# Designing a minibinder for a Fis family transcriptional regulator

The target is a Fis family transcriptional regulator from the Terrabacteria group, possibly a single domain of it.

Target sequence: MERSENNTCSNAREAETGDSSGTLQNRSPWEFYDLLIKGIPEDLAVHDYCLGTHWSYVEADCGMGVSFTCKGGAKRQAKNDLRRCSLRAMAQLAKSWCFEEATLGVAALNAYYAQKHLLDPLGAVYDEPVERPDGTVRSKDAFELYRPRIAAQGNANVVVVGHFPHVDRIAEYANLTVLERNCSQPLDTPDPACEYVVPMADYAFVTGVTIINKTAPRLLDLAKNATTVMVGPSVVMSSQLFDRGVDMLAGSVVADPEKARFAVKSGAGQFFGEALQMTSITRKRA

Starting binder: REPTIDDVFDYLEDNGIDPFDDVTYDDLLEVFGGDEDALEAFLEKYNIDPDDLSEYFFEKYFQY

In silico complex, binder last:
């Protein structure tokens, strides 16, 4: 009965998952998530959170993390009030099949990992905002960073998981496949095609939303022969992902918690460049 | 050629209209040169509610 704090914050099925240590036949499919969650100190508390219409945040002792709000999946099982959770306990929600819960779990992971003081020793690069004609700002994205390399290769096979704005332009200089779970645009290919195209890719750009919906571990395994970039604010900014073959994490840090909080609560579709600062960390090569 | 989702998105951005906020039917109609029949065909082809275009872009470009 004295273990109530963890029980109070989580009714996820976290017991019995302790043996994911990499035994030869029994690697847990949850190892990806377990290692991320275990990296969070146990003594960090959640102060506030919001599951918003478009974006969500978790605010803890250490900082604020955001994630794109994903909806659907299994029925909600977490308690209605999670403010009594430790941050690590909230991060366990990343393993939930309720995608609203998993959204909060990923935001919780980034409340810890997406901190400038953790990222700066890893060589984090903070993209300069690009001002648009309407006076709003956007960050230069990972696709723009890689374009010269891809084009110089000639006939590169490029896979993009999730249809980001402007990715169709890649077809002008590479063999582009865009994977989607709900195909609606001419270049969209149904995501089961990942088993055929990702192993052959020279470059793979993978949305951080795959961490929420649990498709990321398989996609990263398939992409082991590619230069692999995870893209978007839902990317968990942990260097542990380099051990999964990721070459660059192109995500964000919360630059202004007050603006991020208001943007999330108001249902804003965009707050890049004011509340979020896009940032990347790159796998170091020997 | 017929406009794609990215073409409409780019046109709005180039004209100072945030595709994720405050897009009006008249903004969309301008992309199609005032041709309501072309706009309605586009909306039907992509199953877009013109009153929710900003939501459509948000879901299209950020969901997976």
């Amino acid at each position: 009965m004295e273990r109530s704090e963890n029980n109070t914050c989580s009714n996820a099925r976290e017991a019995e998952t302790g043996d994911s240590s990499g035994t030869l036949q029994n690697r847990s499919p949850w190892e990806f998530y377990d290692l991320l969650i275990k990296g969070i100190p146990e003594d960090l508390a959640v102060h506030d959170y919001c599951l918003g219409t478009h974006w969500s945040y978790v605010e803890a002792d250490c900082g604020m993390g955001v994630s794109f709000t994903c909806k659907g999946g299994a029925k909600r099982q977490a308690k209605n009030d999670l403010r009594r959770c430790s941050l690590r306990a909230m991060a366990q929600l990343a393993k939930s099949w309720c995608f609203e819960e998993a959204t909060l779990g990923v935001a919780a992971l980034n409340a810890y990992y997406a901190q400038k003081h953790l990222l700066d020793p890893l060589g984090a690069v903070y993209d300069e905002p690009v001002e648009r004609p309407d006076g709003t700002v956007r960050s230069k994205d990972a696709f723009e960073l890689y374009r010269p390399r891809i084009a110089a290769q000639g006939n590169a096979n490029v896979v993009v998981v999730g249809h980001f704005p402007h990715v169709d332009r890649i077809a002008e200089y590479a063999n582009l496949t865009v994977l989607e779970r709900n195909c609606s645009q001419p270049l969209d290919t149904p995501d089961p095609a990942c088993e055929y195209v990702v192993p052959m890719a020279d470059y793979a750009f993978v949305t951080g939303v795959t961490i929420i919906n649990k498709t990321a571990p398989r996609l990263l395994d398939l992409a082991k022969n590619a230069t692999t970039v995870m893209v978007g604010p839902s990317v968990v900014m942990s260097s542990q992902l380099f051990d999964r073959g990721v070459d660059m994490l192109a995500g964000s840090v919360v630059a202004d918690p007050e603006k991020a909080r208001f943007a999330v609560k108001s249902g804003a579709g965009q707050f890049f460049g004011e509340a979020l600062q896009m940032t990347s960390i790159t796998r170091k090569r020997a | 050629r017929e406009p794609t989702i990215d073409d409409v998105f780019d046109y709005l951005e180039d004209n100072g209209i945030d595709p994720f906020d405050d897009v009006t039917y008249d903004d969309l109609l301008e992309v199609f040169g005032g041709d309501e029949d072309a706009l309605e065909a586009f909306l039907e082809k992509y199953n877009i509610d013109p009153d929710d275009l900003s939501e459509y872009f948000f879901e299209k470009y950020f969901q997976y």

All structures and outcomes here come from comparing computed models, and none is measured.

## 1. K45H

How does K45H affect the binder's recognition of the target?

Prediction: Recognition improves greatly, and this variant becomes the template. Neither lysine nor histidine at this helix 3 position keeps steady contact with the target. The benefit may be indirect: binder Ile5 and Asp6 gain backbone hydrogen bonds to target Gln185, and Asp6 also bonds to target His163.

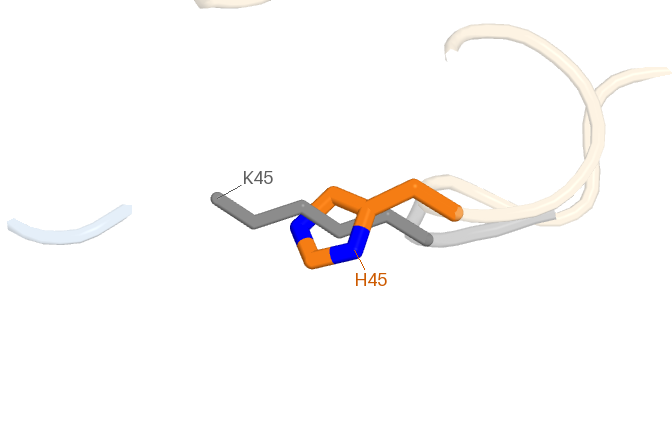
K45H, with no target residue near enough to draw; close-ups show old side chains in gray, new ones in orange and target residues in blue. In every panel, a dashed line is a polar contact in that particular model; only those that persist from model to model count as bonds in the text.

## 2. F58K

What is the effect of F58K on affinity?

Prediction: Affinity decreases sharply, so Phe58 stays. Its ring, in binder helix 4, rests against target His54 and Phe68. Lysine keeps His54 and reaches Gly269 and the Gly267 backbone, but leaves Phe68. A hydrogen bond probably cannot repay that lost nonpolar contact.

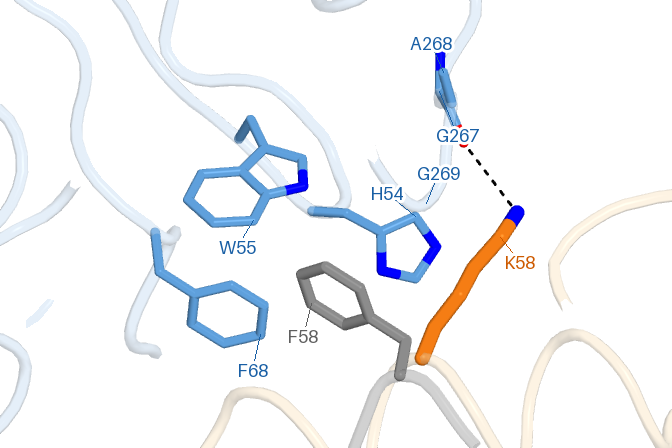
F58K beside target His54, Phe68, Gly267 and Gly269.

## 3. E13N, D14N, K60E, Y64F

Does binding survive E13N, D14N, K60E and Y64F intact?

Prediction: No, it weakens drastically, and the edits are dropped. The variant has no reliable placement on the target. In the template, binder Glu13 hydrogen-bonds to target His166, Lys60 pairs with target Asp188, and Tyr64 hydrogen-bonds to target Asp191. Reversing a charge or removing the tyrosine hydroxyl could hurt, but no edit is isolated.

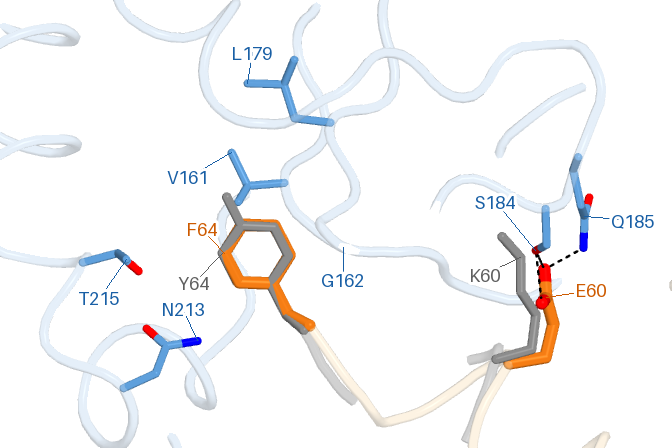
Y64F and K60E near target Val161, Ser184, Gln185 and Asn213.

## 4. D10A

Is D10A harmful or helpful to the complex?

Prediction: Very harmful, so Asp10 stays. From binder helix 1, it forms a salt bridge with target Arg169 and a hydrogen bond with His166. Alanine can make neither, which likely explains why the complex can no longer be modelled with confidence.

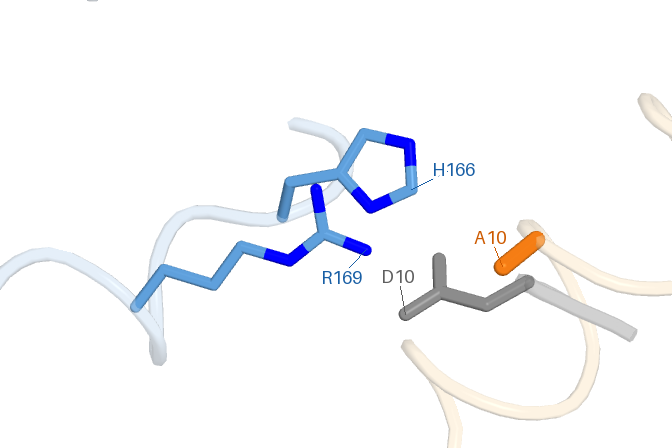
D10A beside target His166 and Arg169.

## 5. I5L, D10Q, Y46K, Y56H

Will I5L, D10Q, Y46K and Y56H let the binder engage more strongly?

Prediction: No, far less strongly, with no dependable binding arrangement. The template stands. Binder Ile5 originally lies against target Gln185, while both tyrosines only graze target Ser184. Glutamine removes the charge facing target Arg169, making D10Q a plausible but unproven cause.

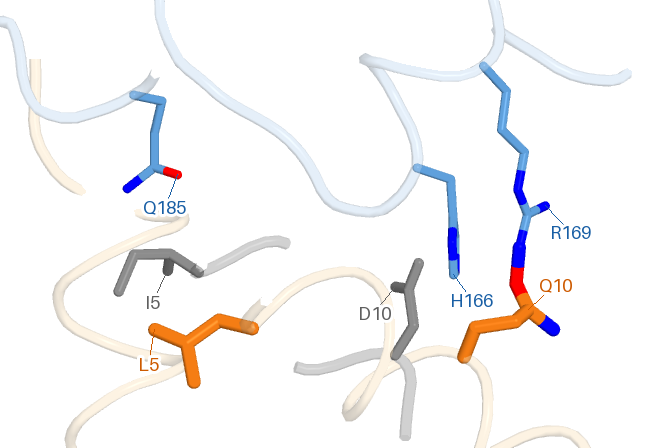
D10Q and I5L with target His166, Arg169 and Gln185.

## 6. F9Q, N15K, D18E, K60T

What do F9Q, N15K, D18E and K60T do to recognition?

Prediction: Recognition suffers badly, the binder's placement becomes uncertain, and the edits are discarded. Binder Asn15 and Asp18 have little contact to lose. Glutamine, however, replaces the ring covering target Pro165 and His166, and threonine cannot form a salt bridge with target Asp188. Their separate costs are unknown.

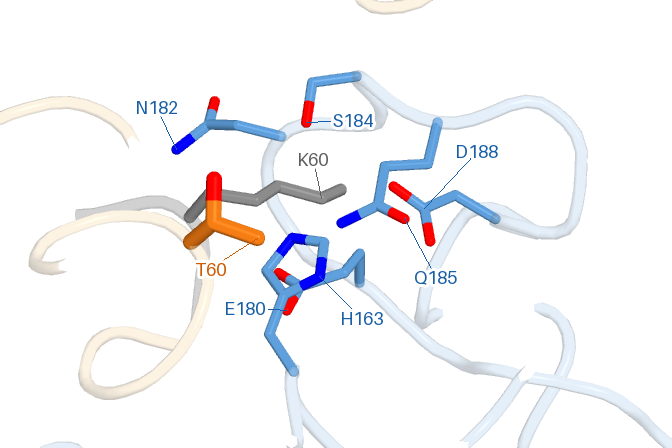
K60T near target His163, Ser184, Gln185 and Asp188.

## 7. E59R

How does affinity respond to E59R?

Prediction: Affinity increases, and the edit joins the template. Binder Glu59, in helix 4, has no lasting contact, and arginine lands near the similarly charged target Lys71, which hardly explains a gain. Other shifts may matter: binder Tyr46 meets target Pro186, and Tyr56 bonds to target Gln185 as Asp6 releases it.

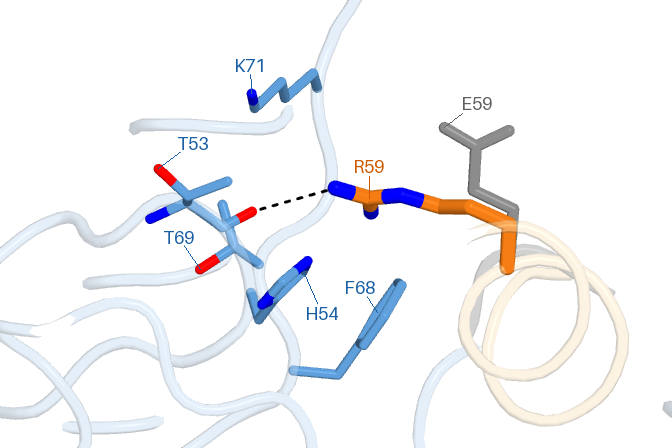
E59R near target His54, Phe68 and Lys71.

## 8. I5V, D21N, Y46N, F58V

Does binding hold up under I5V, D21N, Y46N and F58V?

Prediction: Yes, and it improves, so all four are carried forward. Binder Asn21, in a loop, adds hydrogen bonds to the backbone of target Gly269 and Gln270. Val5 keeps its hold on target Gln185, while Asn46 trades packing for a hydrogen bond to that glutamine. Val58 gives up target Trp55 but retains His54, Phe68 and Gly269. No single edit can take the credit.

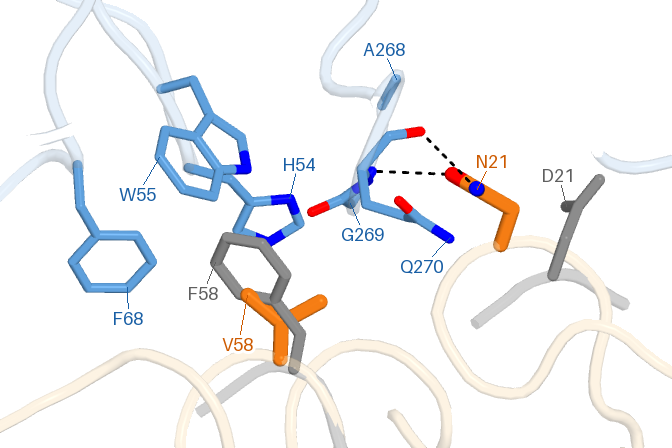
F58V and D21N with target His54, Phe68, Gly269 and Gln270.

## 9. D10L, D18G, F20K, K60R

Do D10L, D18G, F20K and K60R harm or help the complex?

Prediction: They harm it severely, leaving no trustworthy bound structure, and are not kept. Leucine cannot pair with target Arg169, and lysine replaces the binder ring lying on target Gly269 and Gln270. Either change could contribute, as could added loop flexibility from glycine.

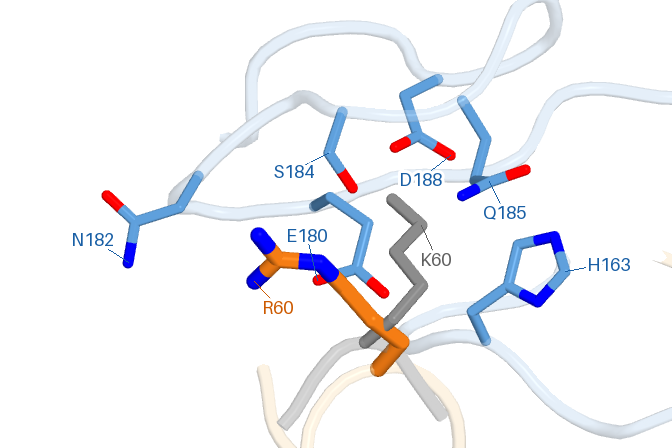
K60R near target His163, Ser184, Gln185 and Asp188.

## 10. K60F

Will K60F strengthen the binder's engagement?

Prediction: No, it engages about as strongly, and Lys60 stays. Phenylalanine loses the links to target Ser184 and Asp188, but still lies against His163 and Gln185 and adds a backbone hydrogen bond to His163. The salt bridge therefore seems dispensable when this packing remains.

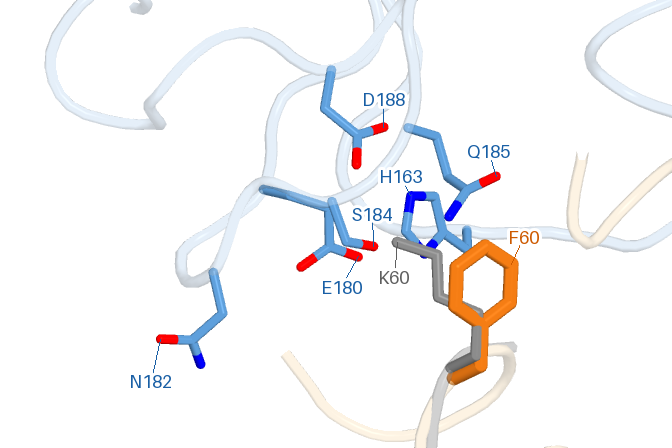
K60F among target His163, Ser184, Gln185 and Asp188.

## 11. D6S

How well does the binder recognise the target after D6S?

Prediction: Recognition suffers, so Asp6 stays. Serine replaces a like-charge encounter with target Asp168 by a hydrogen bond, which sounds favorable. Yet it loses both packing and hydrogen bonding with target His163, and those apparently matter more.

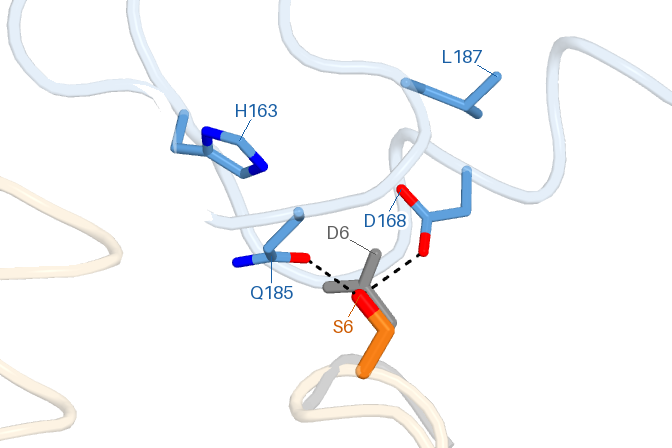
D6S beside target His163 and Asp168.

## 12. V58Q

What does V58Q do to affinity?

Prediction: Affinity falls steeply, and Val58 remains. Glutamine hydrogen-bonds to target His54 but loses Phe68, just as lysine does. Both results suggest that this site needs a nonpolar side chain touching that ring.

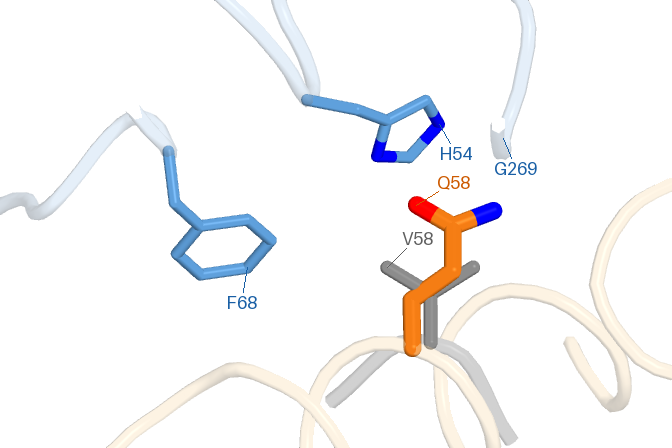
V58Q with target His54, Phe68 and Gly269.

## 13. D10E

Does binding come through D10E intact?

Prediction: Yes, essentially unchanged, and the template keeps Asp10. The longer glutamate preserves the salt bridge to target Arg169 and no longer sits close to Asp168. Charge appears to matter more than length here.

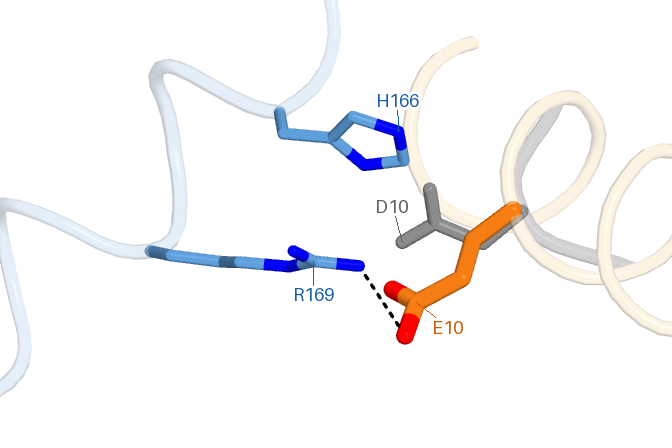
D10E beside target His166 and Arg169.

## 14. I17V, D18E, N46F, E55K

Are I17V, D18E, N46F and E55K harmful or helpful together?

Prediction: Strongly harmful, and they are set aside. The binder loop edits at 17 and 18 alter only glancing contacts. Phe46 loses the hydrogen bond to target Gln185, and Lys55 the one to target His54. These losses are likelier causes, though neither is tested alone.

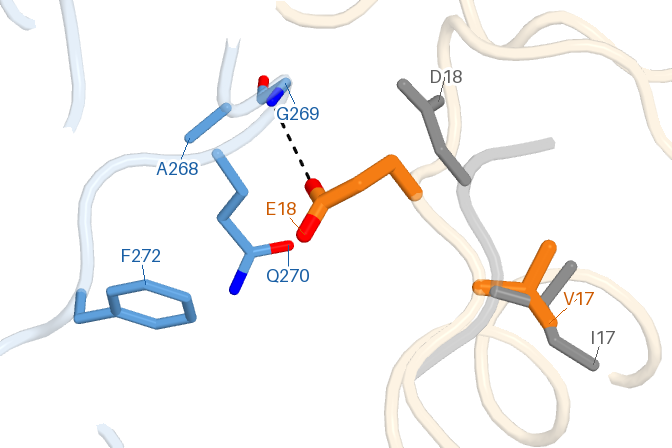
D18E and I17V near target Gly269, Gln270 and Phe272, with the old binder overlaid on the new pose.

## 15. E55D

Will E55D make the binder hold the target more tightly?

Prediction: No, about as tightly, so Glu55 stays. The shorter aspartate still hydrogen-bonds from binder helix 4 to target His54, suggesting that either acid serves.

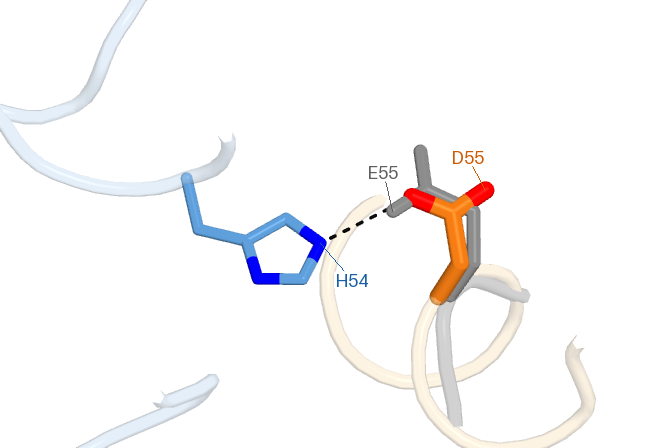
E55D beside target His54.

## 16. F62L

How does F62L change recognition?

Prediction: Recognition suffers greatly, and Phe62 is retained. This binder ring nestles among target Trp55, Phe68, Gln270 and Phe272. Leucine reaches only the last two, and binder Tyr64 slips away from target Val161 and Glu180. The pocket seems to need a larger, aromatic side chain.

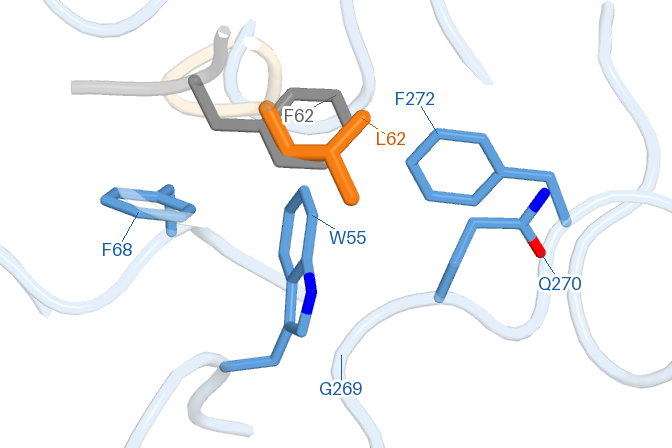
F62L among target Trp55, Phe68, Gln270 and Phe272.

## 17. F9Y

Does F9Y alter affinity?

Prediction: There is no discernible effect, and Phe9 stays. Tyrosine covers target Pro165 and His166 just as phenylalanine does, and its hydroxyl finds no new partner.

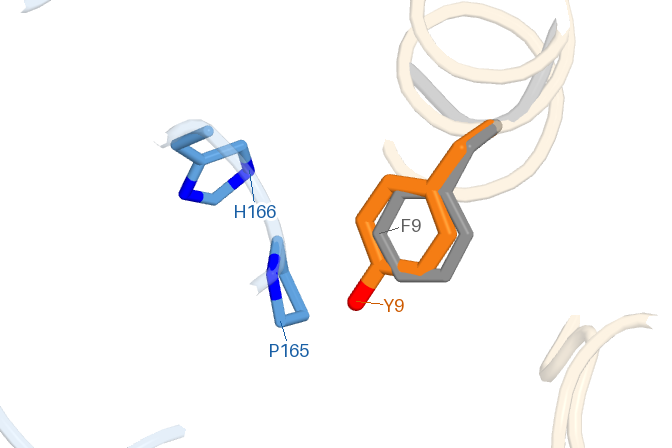
F9Y against target Pro165 and His166.

## What does this target want from a binder?

The best design is variant 8, carrying I5V, D21N, K45H, Y46N, F58V and E59R. It is predicted to bind far better than the starting binder.

Final binder: REPTVDDVFDYLEDNGIDPFNDVTYDDLLEVFGGDEDALEAFLEHNNIDPDDLSEYFVRKYFQY

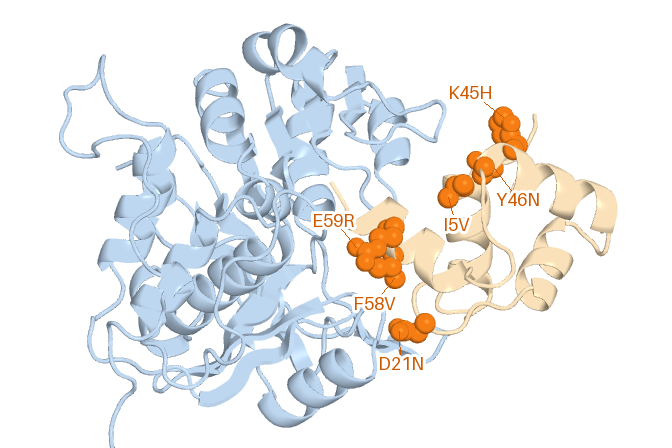
The final complex, with the target pale blue, the binder pale orange and side chains that differ from the start as orange spheres.

On binder helix 1, the predictions favor an acid at 10 for target Arg169, Asp6 for target His163, and an aromatic ring at 9 over target Pro165 and His166.

On helix 4, they favor a nonpolar residue at 58 against target Phe68, and phenylalanine at 62 in the target's aromatic pocket. Either acid suits position 55, facing target His54, while position 60 accepts lysine or phenylalanine.

Binder Tyr61 lies along target His163 to Pro165, and Tyr64 fits among target Val161, Glu180 and Thr207, though neither is edited alone. Binder Asn21 and Asn46 add hydrogen bonds of unisolated value. His45 and Arg59 are favored, apparently for indirect reasons.

The predictions argue against removing the charge at binder position 10, placing serine at 6, putting polar side chains at 58, or shrinking Phe62 to leucine.